Mutating a nanobody against a Spiroplasma DUF559 domain-containing protein

The target, a DUF559 domain-containing protein from Spiroplasma: MDSILEEEIYTQLKKHLNGERFEIIPQVKQSGFRIDLGIKDKTTGNFVLLIECDGHTYHSKPMYRARDIWRQSILESNGWKFERISLLQWWKGNQNKVIERVLKKIETLS

The starting nanobody binder, numbered sequentially rather than by an antibody scheme: QVQLQESGGGLVQAGGSLRLSCAASGSISSINFMGWYRQAPGKQREFVAISGKKHLFYAGSVKGRFTISRDNAKNTVYLQMNSLEPEDTAVYYCNVRTEDDDYWGQGTQVTVSA

Folding the sequences together gives this model.
């Protein structure tokens, strides 16, 4: 998986997000899970949104793929909110629309 | 497999400086992120600074005081820590994220006395 996708998404979100209220945390290591990006609301100290930047590698062992799906299901069942941004949406779609979608979701959840 | 060798911790007075190093060796095909997390007693491990392929990322609490740098030829990441405060006291862990796996160092103690 190419990490440049998540670095670009971080940079674009940083430009648009209210930095006084929100902090973007790269490479979140939460309770044994690794998440590409997390949006933390500084006023509550809690994550409002977790973001996976899906670059799909098909050479990953089947055990790792099943574990990833299972991990997200566990986090969602505990109330965590996720957004997934695919490589195709970002590089071949409209990046501004992707950013707008994420910002609206953060606004709704906060 | 990737092996991590950390160095540079120790005891320093407030206002002082330390430089941490972490060298990655072994079967290294592609490194996406190299960086540092820290854990103080009774606290959760927290992000400090990370070097990506194109960008550097800092926790708000260390921005302006800490500088991360990376020597790709040596697969080594450095953390220059200036203007150290007692609140920086923690075990600092090197982390290397390859395409598929995370690797963690054993940790190095940084203690900042008043």

All structures and binding effects described here are predicted by computer, not measured in a laboratory.

Step 1. Problem: Binder Gly52, in CDR2, only grazes target Glu7. If Gly52Ser goes into the binder, is the complex predicted to be more or less stable? Solution: Far less stable, so the starting design remains the current lead. The variant has no reliable modelled position on the target. Glycine may be needed here for its small size or for the backbone shapes it allows.

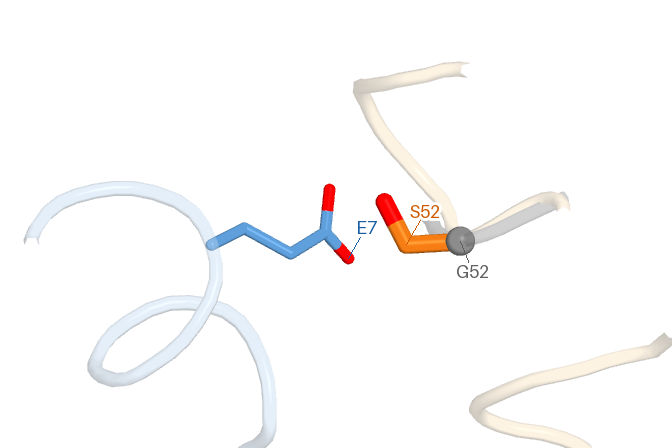
Gly52Ser overlaid on the earlier pose near target Glu7, with the old residue in gray, the new in orange and the target's in blue. Each close-up shows one of several predicted models, with close polar atoms joined by dashes; the text follows the consensus of the predictions, so the two can differ.

Step 2. Problem: Binder Glu99, in CDR3, rests against target Met1. May I ask whether Glu99Phe is good or bad news for binding? Solution: Very bad news for predicted binding, and the mutation is dropped. No dependable binding arrangement emerges. A large aromatic ring may suit this spot by the target's N-terminus less well than a flexible, charged side chain.

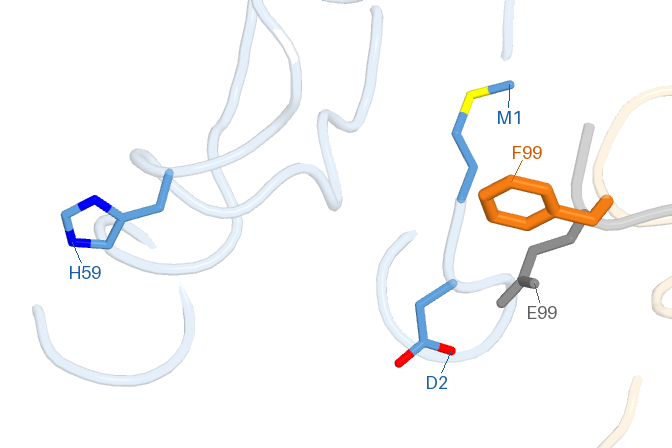
Glu99Phe with target Met1, Asp2 and His59.

Step 3. Problem: Binder Phe57, in CDR2, packs against Glu7 and Tyr10 of a target helix and Pro26 of a target strand. Is the Phe57Val variant predicted to be the better binder? Solution: No, it is predicted to be far worse and is discarded. Its placement is uncertain, probably because valine is too short to span helix and strand as the ring does.

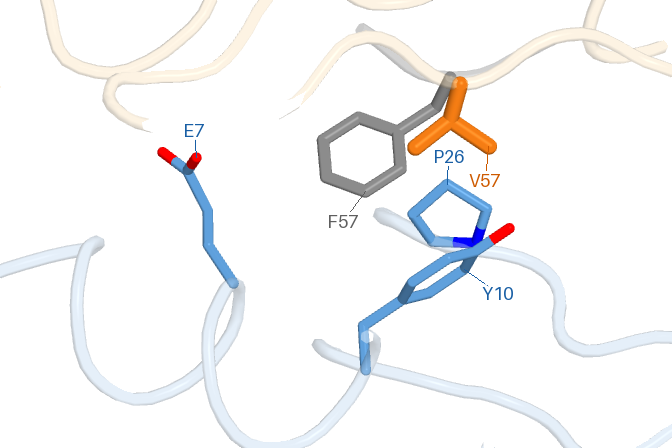
Phe57Val overlaid on the earlier pose, with target Glu7, Tyr10 and Pro26.

Step 4. Problem: Binder Asn32, in CDR1, touches target Ser3, while binder Lys53, in CDR2, lies against target Ile4 and hydrogen-bonds through its backbone to target Glu7. In what direction, if any, do Asn32Gln and Lys53Arg move binding? Solution: Predicted binding stays about level, and the current lead is unchanged. Both new residues keep the old contacts, and binder Asp102 adds packing against target Lys29. These conservative replacements seem to do much the same jobs as the originals.

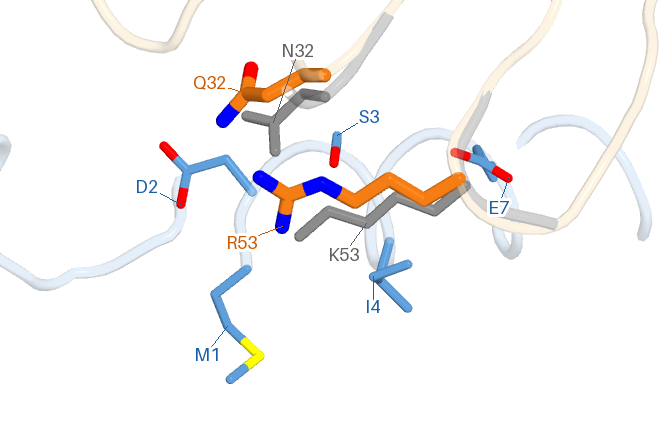
Asn32Gln and Lys53Arg with target residues including Ser3, Ile4 and Glu7.

Step 5. Problem: Binder Phe57 contacts target Glu7, Tyr10 and Pro26, and binder Asp101, in CDR3, just brushes target Tyr64. With Phe57Arg and Asp101Gly, is the complex expected to be more or less stable? Solution: Far less stable, and neither is kept. No trustworthy pose is found. Losing the ring is a plausible cause, given step 3, but glycine could also loosen CDR3, and the two effects cannot be separated.

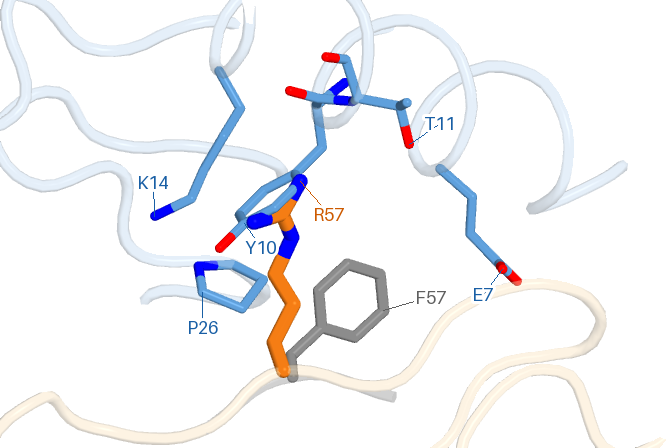
Phe57Arg overlaid on the earlier pose, with target residues including Glu7, Tyr10 and Pro26.

Step 6. Problem: Binder Asn95, at the start of CDR3, makes marginal contact with target Lys29. Would you say Asn95Tyr is good or bad news for binding? Solution: Very bad news in the prediction, so asparagine stays. The variant cannot be placed with confidence. A light contact need not mean spare room, and tyrosine may crowd the residues around target Lys29.

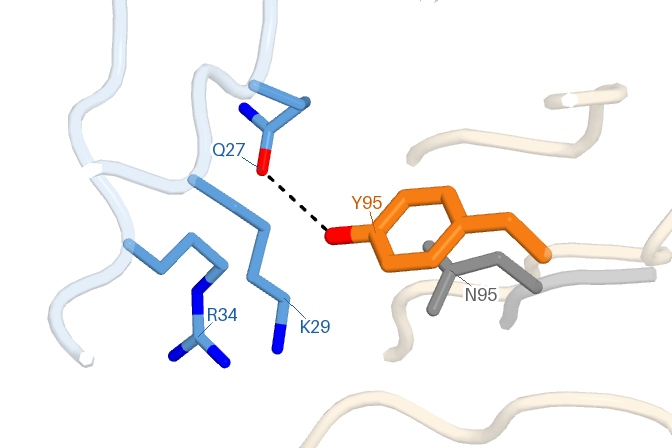
Asn95Tyr with target Gln27, Lys29 and Arg34.

Step 7. Problem: Binder Asp102, in CDR3, forms a salt bridge with Lys29 on a target strand. Is the Asp102Leu variant predicted to bind better? Solution: No, far worse, and it is set aside. The modelled complex is unreliable. Leucine cannot pair with a positive charge, so loss of the salt bridge is the likely cause.

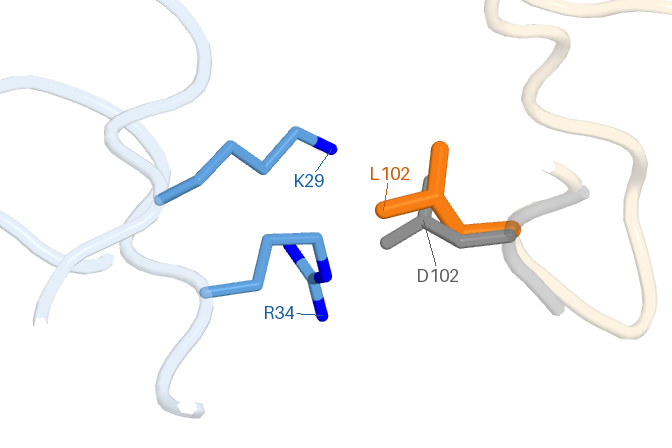
Asp102Leu overlaid on the earlier pose, with target Lys29 and Arg34.

Step 8. Problem: Binder Asn32 meets target Ser3, and binder Lys53 meets target Ile4 while its backbone bonds to target Glu7. Which way, if any, do Asn32Asp and Lys53Ile move predicted binding? Solution: Sharply downward, so the pair is rejected. There is no credible pose to inspect. Isoleucine branches close to the backbone and might disturb the bond to Glu7, but this step alone cannot assign the loss to either mutation.

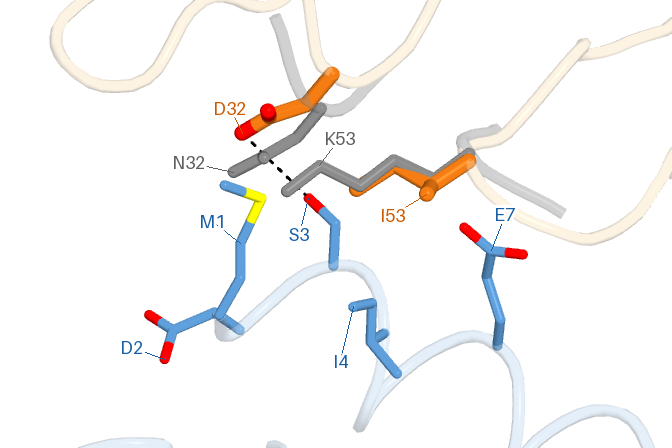
Asn32Asp and Lys53Ile with target residues including Ser3, Ile4 and Glu7.

Step 9. Problem: Binder Asp102 pairs its negative charge with target Lys29. If Asp102Tyr goes in, is the modelled complex more or less stable? Solution: Far less stable, and aspartate remains. The variant finds no convincing fit. Tyrosine offers a ring and a hydroxyl, but neither appears to replace a compact, charged group.

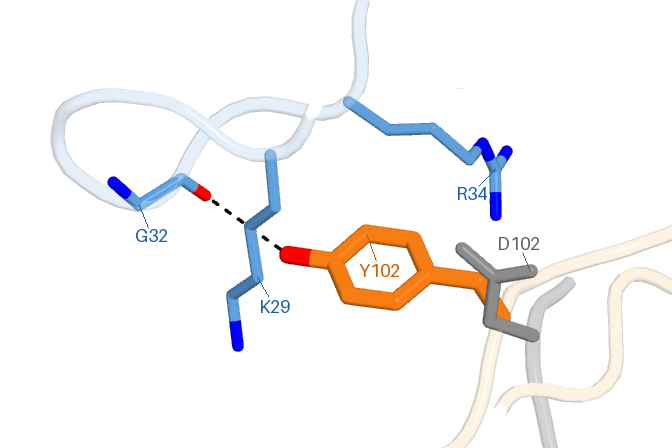
Asp102Tyr with target Lys29, Gly32 and Arg34.

Step 10. Problem: Binder Lys54, in CDR2, leans on target Ile4 and makes a backbone hydrogen bond to target Glu7. May I ask whether Lys54Arg is good or bad news for binding? Solution: Good news, as predicted binding improves and this variant becomes the current lead. Arg54 keeps both contacts, and elsewhere binder Asp102 gains a salt bridge with target Arg34. That bridge may contribute, but the unchanged contacts at position 54 do not explain the gain.

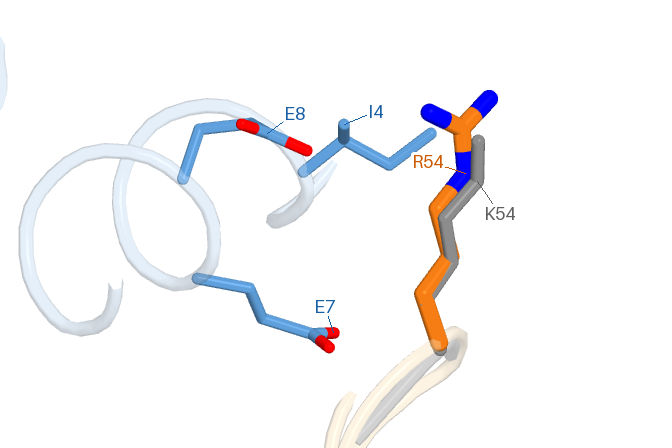
Lys54Arg with target Ile4, Glu7 and Glu8.

Step 11. Problem: Binder Phe33, in CDR1, nestles among target Ser3, Glu6, Glu7 and Gln27. Is the Phe33Leu variant predicted to bind better than the current lead? Solution: No, far worse, so phenylalanine is retained. No well-defined complex results. Leucine is also hydrophobic, which suggests that the broad, flat shape of the ring is what matters here.

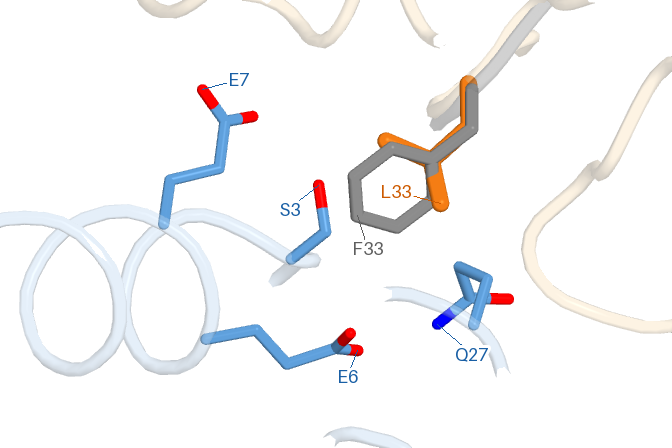
Phe33Leu overlaid on the earlier pose, with target Ser3, Glu6, Glu7 and Gln27.

Step 12. Problem: Binder Asp102 now forms salt bridges with both Lys29 and Arg34 of the target. In what direction, if any, does Asp102Asn move predicted binding? Solution: Steeply downward, and the mutation is dropped. The binder's position becomes uncertain. Asparagine has nearly the shape of aspartate without its charge, so this result, alongside leucine and tyrosine, points to a need for the negative charge.

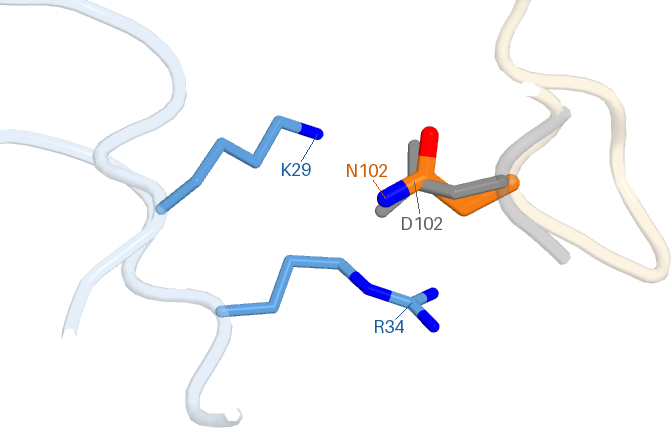
Asp102Asn overlaid on the earlier pose, with target Lys29 and Arg34.

Step 13. Problem: Binder Gly52 lies just within reach of target Glu7. With Gly52Val, is the complex expected to be more or less stable? Solution: Far less stable, leaving the current lead as it is. As with serine, no reliable pose appears. A branched side chain may distort the neighbouring CDR2 backbone, which hydrogen-bonds to Glu7.

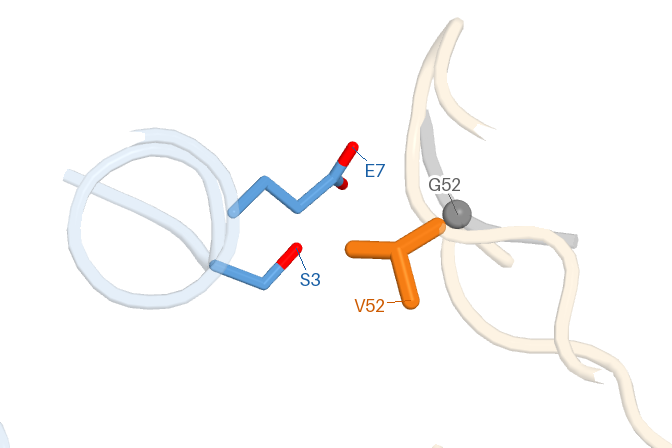
Gly52Val overlaid on the earlier pose, with target Ser3 and Glu7.

Step 14. Problem: The ring of binder Phe57 lies across target Glu7, Tyr10 and Pro26. Would you say Phe57Tyr is good or bad news for binding? Solution: Good news in the prediction, and Tyr57 joins Arg54 in the current lead. Tyrosine preserves the packing and adds a hydrogen bond to target Glu7, while binder His55 trades its side-chain bond to Glu7 for packing. Target Arg34 loses its salt bridge with binder Asp102 and a hydrogen bond with the backbone of binder Asp100. Adding a hydroxyl while keeping the ring apparently outweighs those losses.

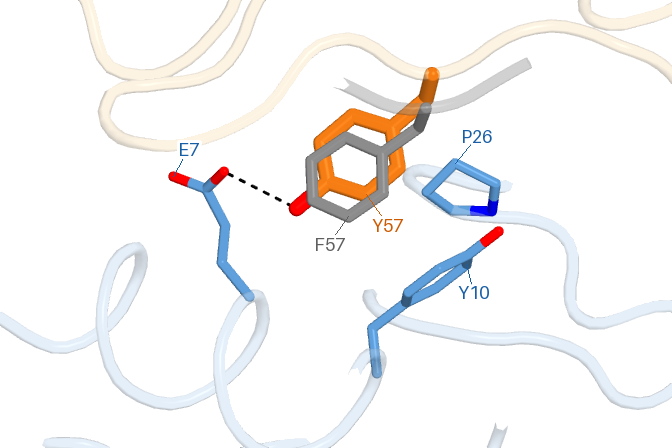
Phe57Tyr with target Glu7, Tyr10 and Pro26.

Step 15. Problem: Binder Arg54 touches target Ile4 and bonds through its backbone to target Glu7, while binder Arg97, in CDR3, sits against the like-charged target Arg34. Is a variant with Arg54Lys and Arg97Glu predicted to be the better binder? Solution: No, far worse, and both arginines stay. Although glutamate could in principle attract Arg34, no dependable complex is modelled. Lys54 undoes an earlier gain but supports a pose in the starting design, so suspicion falls on Glu97, perhaps repelled by the acidic residues of its own loop. Its effect is not isolated, however.

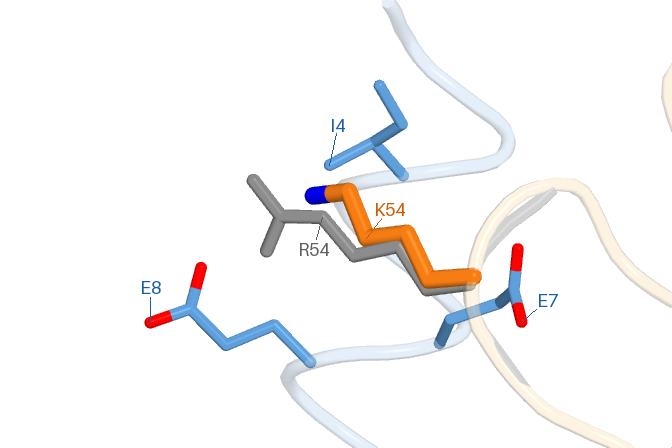
Arg54Lys overlaid on the earlier pose, with target Ile4, Glu7 and Glu8.

Step 16. Problem: In the current lead, binder Asn32 touches and hydrogen-bonds to target Ser3, and binder Ile50, in CDR2, rests on target Pro26 and Gln27. Which way, if any, do Asn32Asp and Ile50Leu move predicted binding? Solution: Upward, and both enter the current lead. The new residues keep the same contacts, and binder His55 stops packing against target Glu7, so the contacts do not explain the gain. Leucine may fit more comfortably, or aspartate may suit the start of the target helix, but neither can be credited alone. Since Asp32 is tolerated here, Lys53Ile becomes the likelier culprit in step 8.

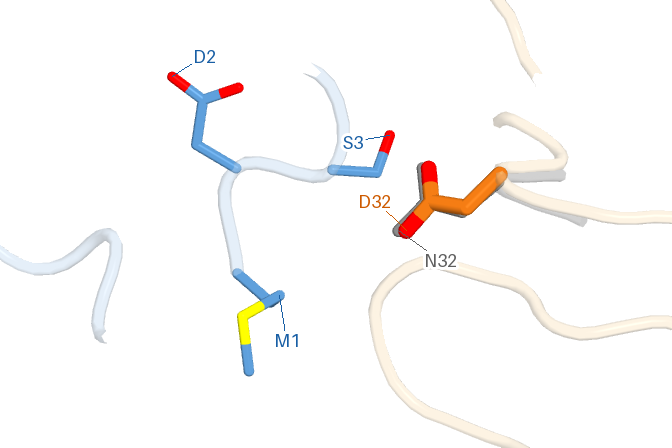
Asn32Asp with target Met1, Asp2 and Ser3.

Step 17. Problem: Binder His55, in CDR2, now holds target Glu7 only through a backbone hydrogen bond. If His55Gly goes in, is the complex predicted to be more or less stable? Solution: Far less stable, so histidine is kept. The variant has no convincing placement. Glycine could make the same bond, but its flexibility may leave the loop less firmly shaped for it.

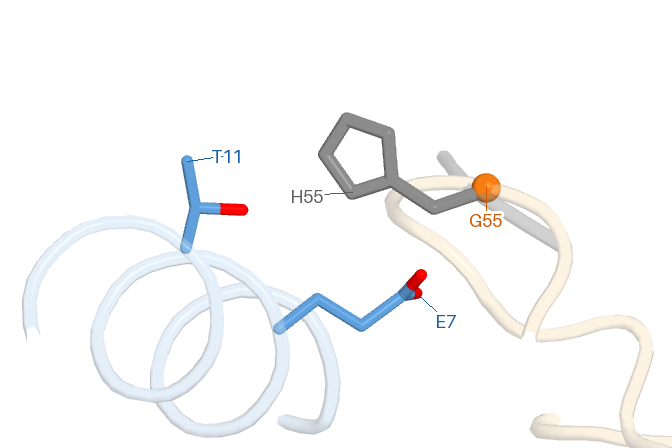
His55Gly overlaid on the earlier pose, with target Glu7 and Thr11.

Step 18. Problem: Binder Gly52 has only a glancing contact with target Glu7. May I ask whether Gly52Asn is good or bad news for binding? Solution: Very bad news for predicted binding, and the current lead stands. The pose is again unreliable. Serine, valine and asparagine differ in chemistry yet fare alike, suggesting that the trouble lies in having a side chain here at all.

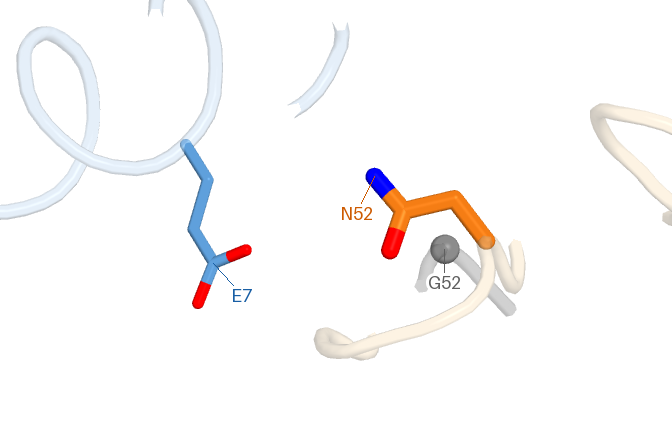
Gly52Asn with target Glu7.

Step 19. Problem: Binder Asn95 scarcely reaches target Lys29. Is the Asn95Arg variant predicted to be the better binder? Solution: No, far worse, and it is not adopted. No clear binding arrangement emerges. Arginine would bring positive charge near Lys29, but neutral tyrosine also fares badly, so excess bulk is the simpler explanation for both.

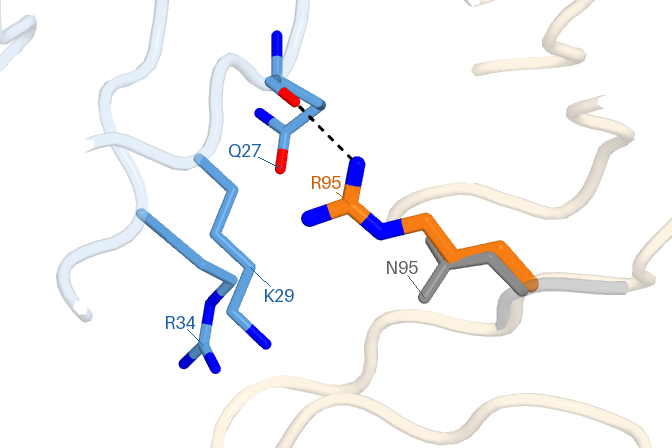
Asn95Arg with target Gln27, Lys29 and Arg34.

The best design overall comes from step 16 and carries Asn32Asp, Ile50Leu, Lys54Arg and Phe57Tyr. It is predicted to bind far better than the starting design, with moderate confidence in its modelled interface.

Its sequence: QVQLQESGGGLVQAGGSLRLSCAASGSISSIDFMGWYRQAPGKQREFVALSGKRHLYYAGSVKGRFTISRDNAKNTVYLQMNSLEPEDTAVYYCNVRTEDDDYWGQGTQVTVSA

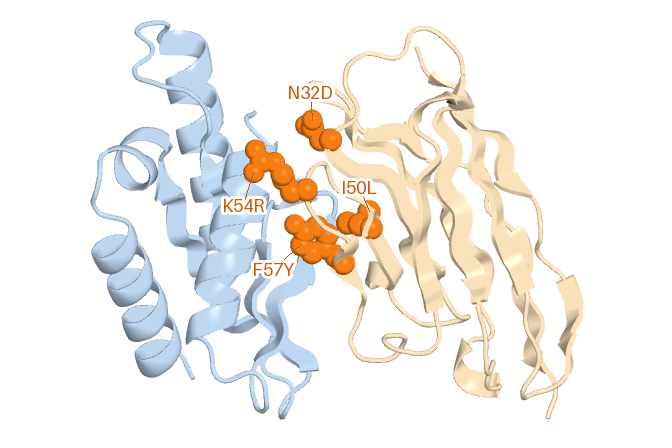
The whole final complex, with the target in pale blue, the binder in pale orange and the side chains that differ from the start as orange spheres.

What does this target want from a binder? At the target helix around Glu7, the predictions favor aromatic rings at binder positions 33 and 57, with tyrosine at 57 adding a hydrogen bond. They also favor a CDR2 loop that offers the backbone of residues 53 to 55 to Glu7, with glycine at 52, lysine or arginine at 53, arginine at 54 and histidine at 55. Binder Asp32, against target Ser3, and binder Leu50, against target Pro26 and Gln27, are favored as a pair.

At the target's strands, the predictions favor a negative charge at binder position 102, facing target Lys29. Binder framework residues also carry this part of the modelled interface, though no step varies them. Tyr37 and Trp104 pack against target Lys29, Tyr37 bonds to the backbone of target Gln27, Phe47 covers target Ile25 and Pro26, and the Gly60 backbone bonds to target Glu23.

In the binder, the predictions argue against a side chain at 52, glycine at 55, bulk at 95, phenylalanine at 99, a neutral residue at 102, and loss of the ring at 33 or 57. Isoleucine at 53 and glutamate at 97 are suspect, though each is seen only alongside another mutation. Overall, they favor conservative changes that preserve the rings, the salt bridge to target Lys29 and the shape of CDR2.